# Recognition of a helical face of AZC_3451 by a minibinder

The surface covered in this study was a helical face of the UPF0437 protein AZC_3451 from Azorhizobium caulinodans. Lysines marked one end and acidic side chains the other, with nonpolar and neutral polar residues between them. Its partner was a helical minibinder of 78 residues.

Target sequence: MSDIETLKAEIKKLSAKSVNAKMNLHDLSEDLPTNWQSILEVAQETYNTFKTLEDARKKLKELEAGAAA

Starting binder sequence: SSPAERRKAALRRRLGGLVVDVQSLVKEARPSETVRLIGDIAADVDANLEDMGEEELKEGVSVLERGKRKLQALVRAQ

On the target, K12, K13 and K17 formed the basic end, A16, V19 and M23 ran through the middle beside N20 and N24, and H26, D27 and E30 lay beyond. All structures and binding outcomes described here were computed, and none was measured. The starting binder could not be placed reliably on this surface.

## E33S and E59I

The first mutant combined E33S in binder helix 2 with E59I in helix 3, and was predicted to stabilize the complex. A defined binding mode emerged, with I59 against target A16 and S33 making no consistent contact. Isoleucine plausibly suited the alanine methyl group better than a charged glutamate did, although neither edit was tested alone. Both were carried forward.

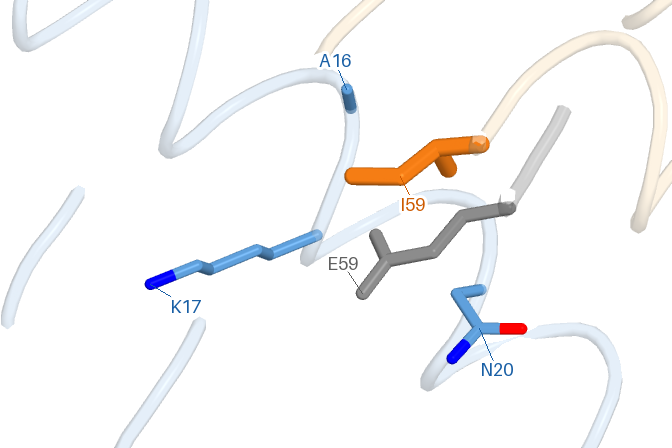
E59I near target A16, K17 and N20, with the old side chain gray, the new one orange and target residues blue. Throughout, dashed lines are the polar contacts of just the one model drawn; the discussion ignores those that don't recur across predictions.

## I59W and R66V

With I59W and R66V in helix 3, predicted affinity fell sharply. I59 had touched target A16, while R66 had hydrogen-bonded to target N20 and N24, lain against M23 and formed a salt bridge with D27. The mutant had no reliable placement. Valine cannot supply those polar interactions, and the bulk of tryptophan may also have contributed.

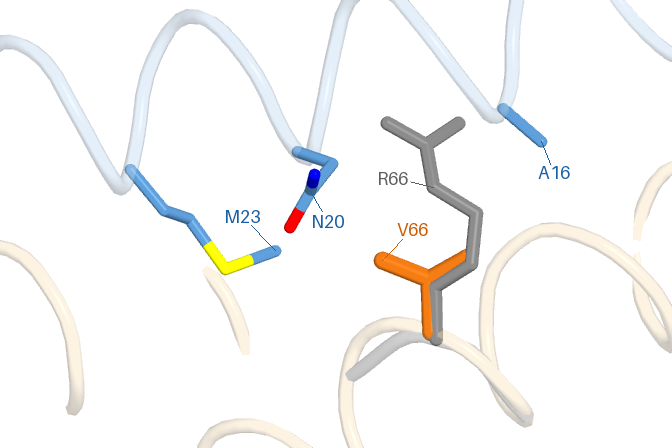
R66V with target A16, N20 and M23, the old binder superimposed on the new pose.

## I59F and G67Y

Pairing I59F with G67Y left predicted affinity about the same. The binder shifted: position 59 left target A16 for N20, M23 and N24, and Y67 met target H26 where glycine had grazed M23. Binder I41 and D44 gained contacts while T34 and V63 lost some, suggesting an exchange of one arrangement for a comparable one. Neither edit was kept.

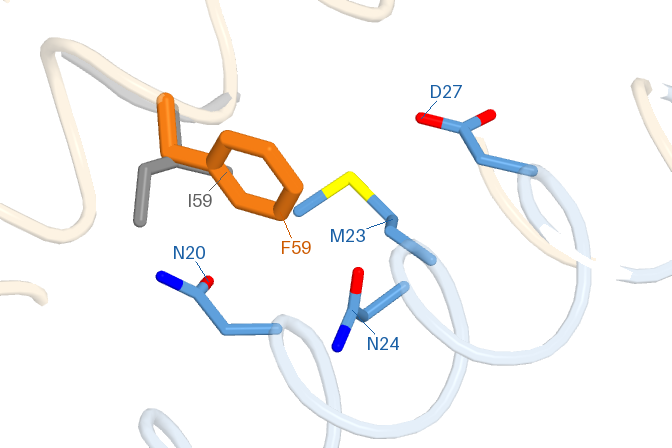
I59F with target N20, M23, N24 and D27, the old binder superimposed on the new pose.

## G67F

G67F alone was computed to be strongly unfavorable. The glycine had sat at the edge of target M23, and with phenylalanine there the binding mode became uncertain. A ring may not have fitted the existing arrangement, since tyrosine had been tolerated alongside a second edit and a repositioned binder.

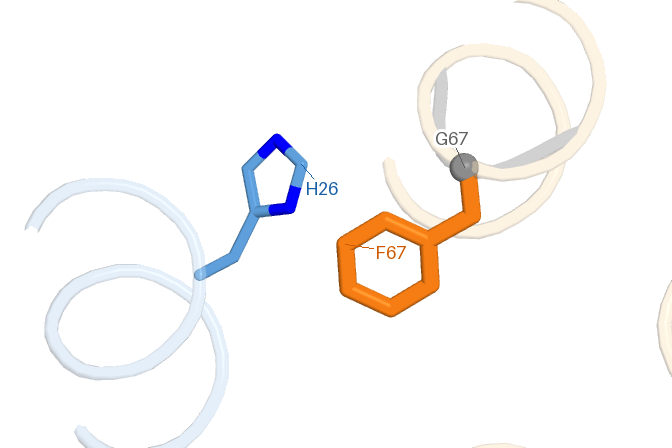
G67F with target H26, the old binder superimposed on the new pose.

## V63Y and R66W

The mutant carrying V63Y and R66W was computed to be roughly neutral and was set aside. As the binder shifted, position 63 moved from target V19 and N20 to M23 and H26, hydrogen-bonding to the histidine. W66 lay against target H26 and E30 in place of the arginine's network, and binder K70 lost its salt bridges. New contacts from binder I41, D44 and N48 may have helped compensate.

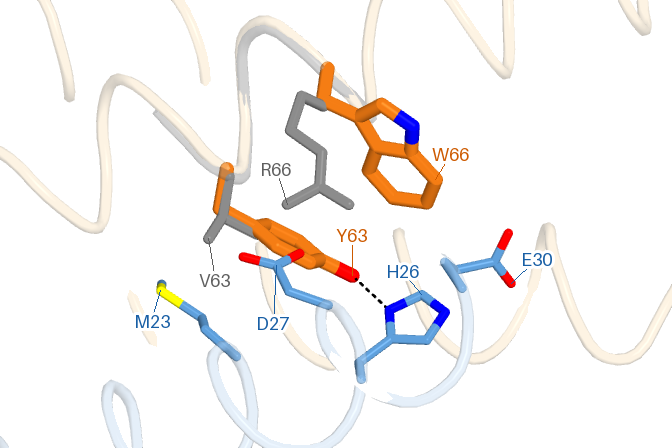
V63Y and R66W with target M23, H26, D27 and E30, the old binder superimposed on the new pose.

## I38V

Shortening a helix 2 side chain by I38V made little difference to predicted affinity. Isoleucine had rested on target M23, which valine, one carbon smaller, scarcely reached. Binder N48 gained a hydrogen bond to target K12, and binder V63 left target V19. Close packing at position 38 appeared dispensable, but the best design so far was unchanged.

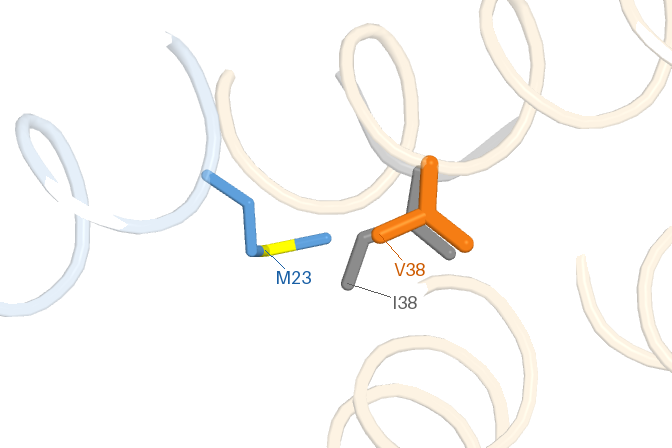
I38V beside target M23.

## V61I and K70A

V61I and K70A, both in helix 3, were together predicted neither to stabilize nor to destabilize the complex, and were not retained. Position 61 had no lasting target contact in either form. Alanine removed the salt bridges from K70 to target D27 and E30, while binder R66 gained a hydrogen bond to the backbone of target M23. Ion pairs often barely repay the cost of shedding water, which may explain the tolerance.

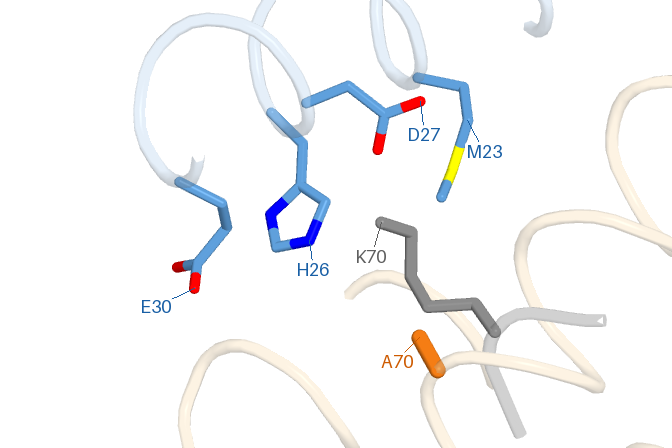
K70A with target M23, H26, D27 and E30.

## L74R

Predicted affinity held level with L74R, which was not adopted. Leucine at this helix 3 position had not engaged the target, whereas arginine formed a salt bridge with its E30. Elsewhere, binder E56 gained a hydrogen bond and T34 lost one. Charge pairing at the acidic end again seemed to count for little.

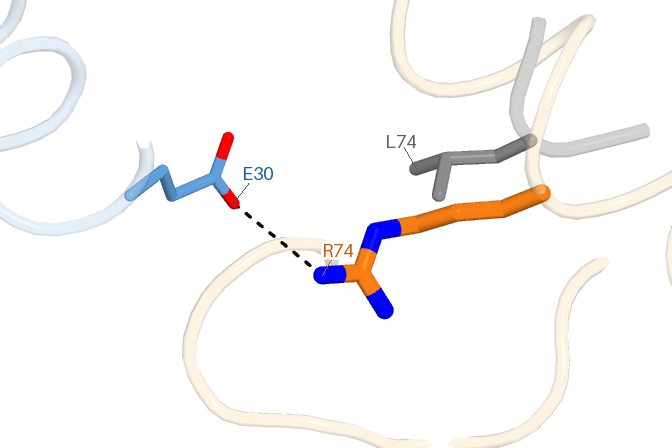
L74R beside target E30.

## D51E and R66M

D51E in a binder loop, together with R66M, was predicted to destabilize the complex greatly. D51 had formed a salt bridge with target K12, and R66 had linked target N20, N24 and D27; afterward no dependable binding mode remained. Methionine offers a long nonpolar chain without arginine's hydrogen-bond donors, a plausible liability, though the longer loop side chain could have shared responsibility.

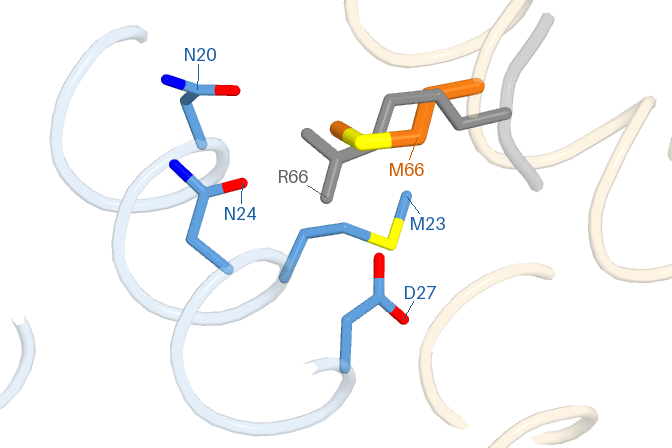
R66M with target N20, M23, N24 and D27.

## G60Y

With G60Y in helix 3, predicted affinity rose sharply. Glycine had made no persistent contact, but tyrosine covered target A16 and V19, probably burying nonpolar surface that had been poorly covered. Binder E55 also gained packing and a salt bridge with target K13, although binder V63 lost touch with target V19. This mutant became the best design so far.

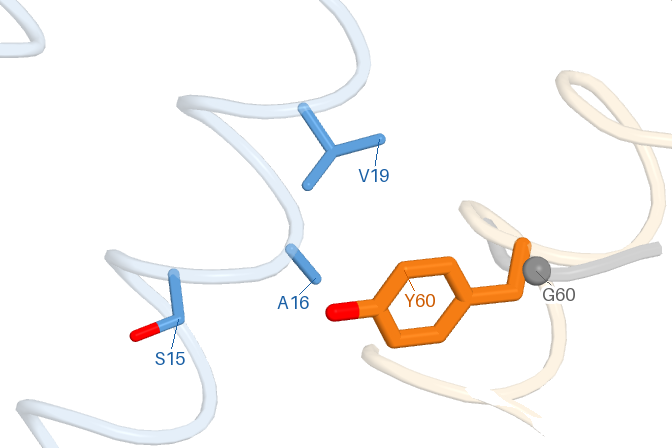
G60Y with target S15, A16 and V19.

## E56D

E56D, a turn earlier in the same helix, was computed to be unfavorable. Aspartate preserved the charge and still lay against target K12, but neighboring binder E55 lost its salt bridge to target K13. Side-chain length may therefore have influenced how this acidic pair met the lysines.

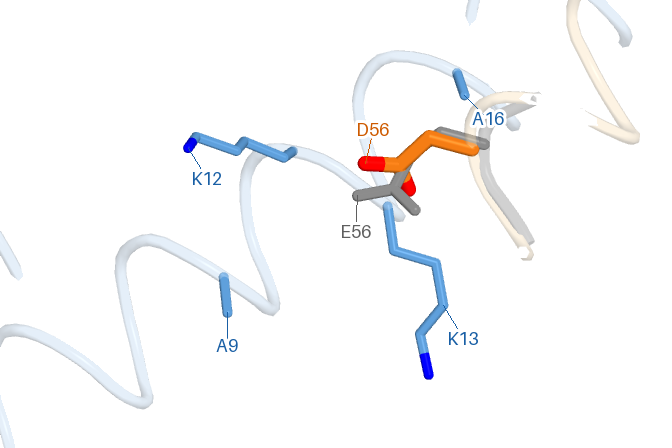
E56D with target A9, K12, K13 and A16.

## I38V and R66Q

Combining I38V with R66Q produced no appreciable change in predicted affinity, and the pair was not kept. V38 drew back from target M23, while Q66 still touched that methionine and hydrogen-bonded to target N24 and D27. Salt bridges were lost at binder positions 55, 66 and 70, but binder S33 gained hydrogen bonds to target H26 and E30. In this setting, position 66 apparently did not need a charge.

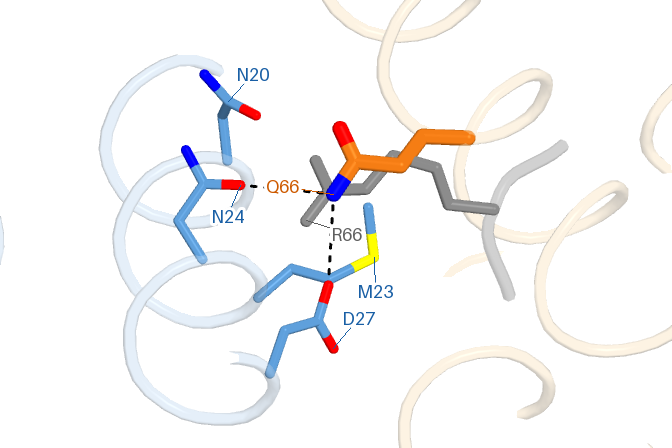
R66Q with target N20, M23, N24 and D27.

## Y60F and G67W

A large fall in predicted affinity followed Y60F and G67W. F60 still covered target A16 and V19, and W67 pressed against target M23 and D27. However, binder L37 lost contact with target K22, and binder E55 with target K13. Bulk at position 67 may have disturbed the fit, as G67F suggested, but the missing tyrosine hydroxyl could not be ruled out.

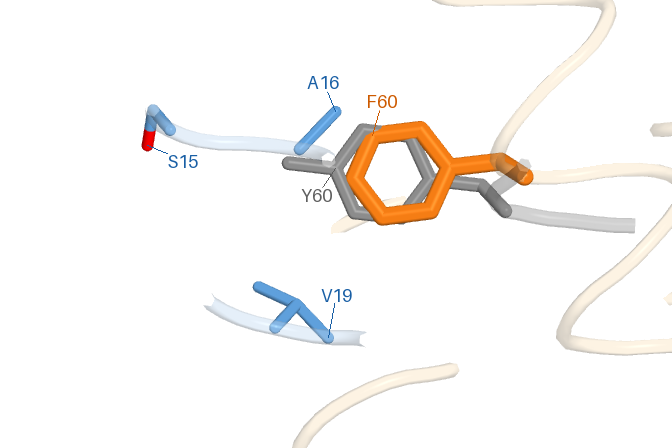
Y60F with target S15, A16 and V19.

## I41K and E56F

The combination of I41K in helix 2 and E56F in helix 3 was computed to be highly unfavorable. I41 had contacted target V19 and E56 had lain along target K12, whereas the mutant could not be positioned with confidence. Charge beside a nonpolar patch, the loss of an acid near lysines, or both could account for this.

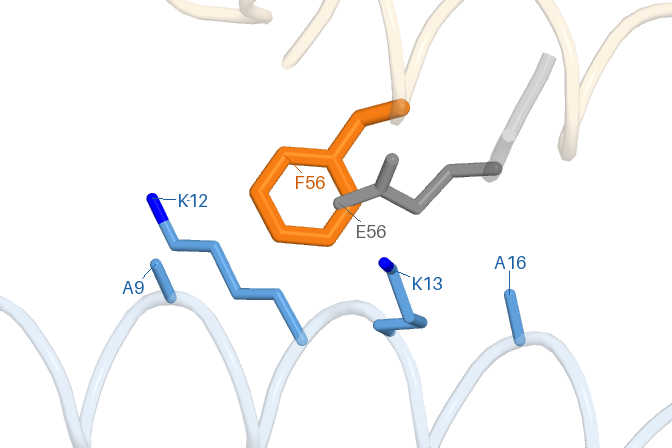
E56F with target A9, K12, K13 and A16.

## E28Q and I38V

E28Q in helix 1, paired with I38V, was predicted to stabilize the complex slightly. Position 28 had no regular target partner before or after, and V38 only brushed target M23. Binder S33 took over hydrogen bonding to target H26 from binder T34, which now leaned on the histidine. These contacts did not clearly explain the small gain. Both edits entered the best design so far.

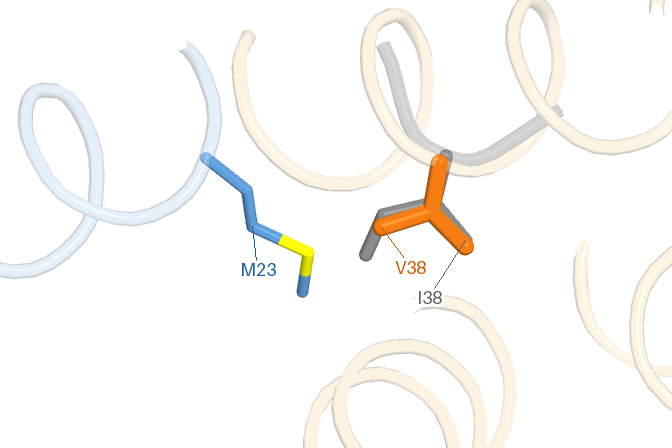
I38V beside target M23.

## D44A and V61I

Predicted affinity was essentially unaltered by D44A in helix 2 and V61I in helix 3. Neither position engaged the target consistently in either form, which fitted the neutral outcome. The edits were not carried forward.

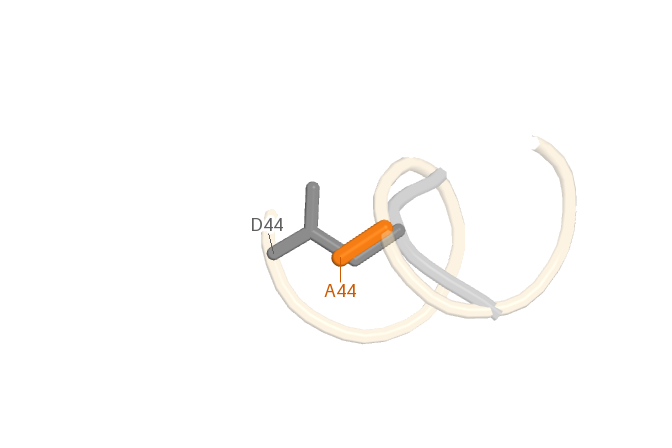
D44A, with no target residue near enough to be drawn.

## Y60I

Y60I was predicted to destabilize the complex. Isoleucine still reached target A16 and V19, while the contacts of binder S33 and T34 with target H26 and E30 rearranged. Touching the same residues was thus not sufficient, perhaps because a branched side chain covered the patch less well than tyrosine's broad ring.

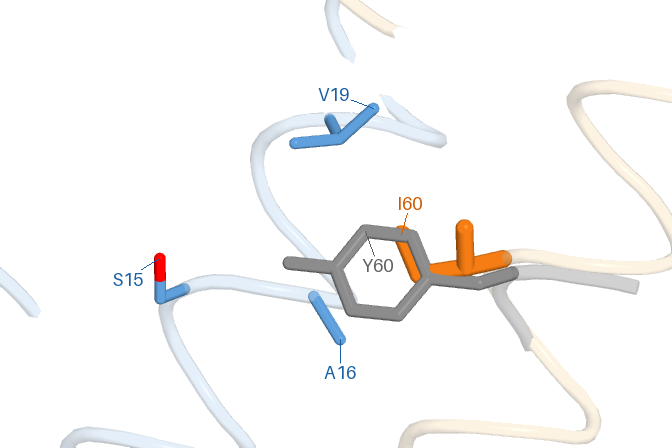
Y60I with target S15, A16 and V19.

## T34H and E55R

With T34H in helix 2 and E55R in helix 3, predicted affinity fell. H34 kept contact with target H26 and hydrogen-bonded to it, giving up threonine's bond to target E30. E55 had formed salt bridges with target K13 and K17, whereas R55 brought a positive charge close to K13. Repulsion was a likely contributor, though the edits were not separated.

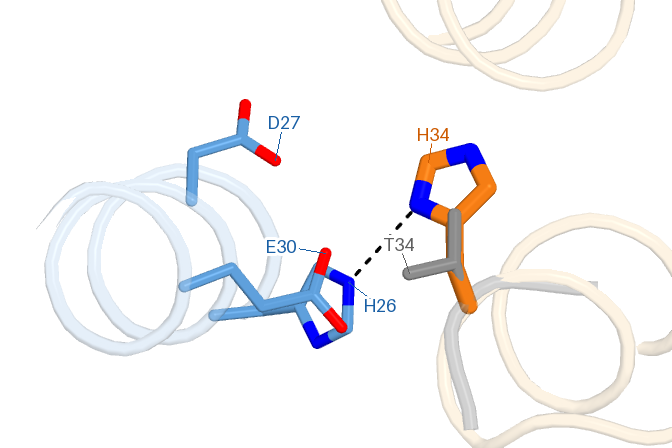
T34H with target H26, D27 and E30.

## T34P and D51R

The mutant bearing T34P and D51R was computed to be unfavorable. Proline sat against target H26 and E30 but lacked the hydroxyl for threonine's hydrogen bond. In the loop, the backbone of D51 had hydrogen-bonded to target K12, which R51 hardly contacted. Binder E55 also lost its salt bridge to target K17, so either end of the interface might have borne the cost.

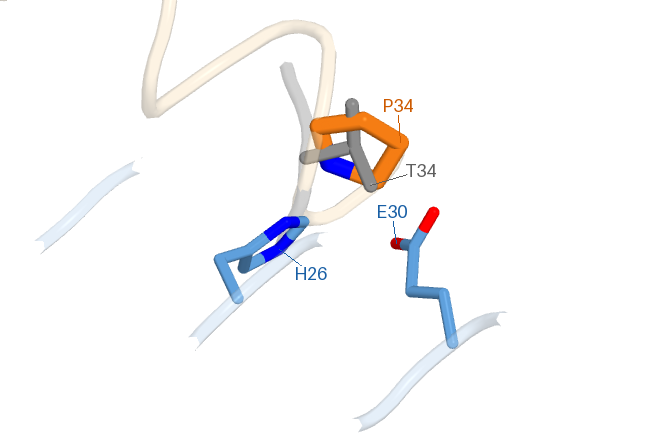
T34P with target H26 and E30.

## The design with E28Q, E33S, I38V, E59I and G60Y

The best design overall carried these five edits. Its predicted affinity was far above that of the start, and its interface was modelled with confidence.

Final binder sequence: SSPAERRKAALRRRLGGLVVDVQSLVKQARPSSTVRLVGDIAADVDANLEDMGEEELKIYVSVLERGKRKLQALVRAQ

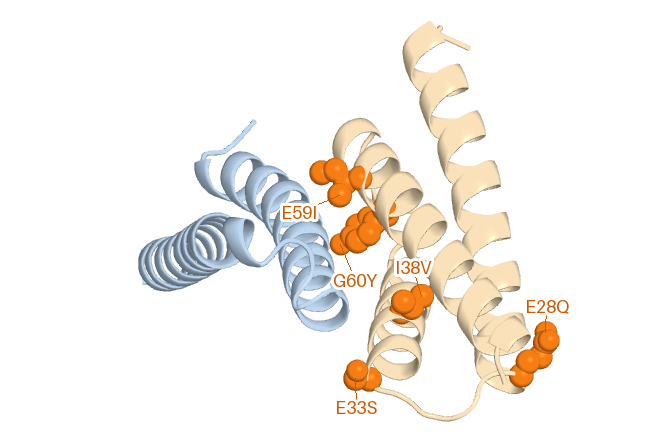
The whole final complex, with the target pale blue, the binder pale orange and side chains that differ from the start as orange spheres.

## What this target asked of a binder

The predictions favored nonpolar cover for the middle of the target helix. Binder Y60 over target A16 and V19 gave the clearest gain from a single edit, outperforming both glycine and isoleucine. Around it, binder I59, I41, V63 and L37 met target A16, V19, N20 and M23, respectively.

At the basic end, the predictions favored acidic binder residues: D51, E55 and E56, with glutamate preferred to aspartate at 56. Binder R66 tied together target N20, N24 and D27, and glutamine was tolerated there in a paired mutant. Small hydroxyl-bearing residues at binder positions 33 and 34 complemented target H26 and E30, whereas salt bridges from positions 70 and 74 seemed to add little.

The predictions argued against large rings at binder position 67, tolerated only in a mutant that shifted its binding mode. On the less direct evidence of paired edits, they also disfavored positive charge at 41, 51 or 55, and valine or methionine at 66. The preferred binder surface was acidic opposite the lysines, nonpolar across the center and able to form hydrogen bonds beyond it.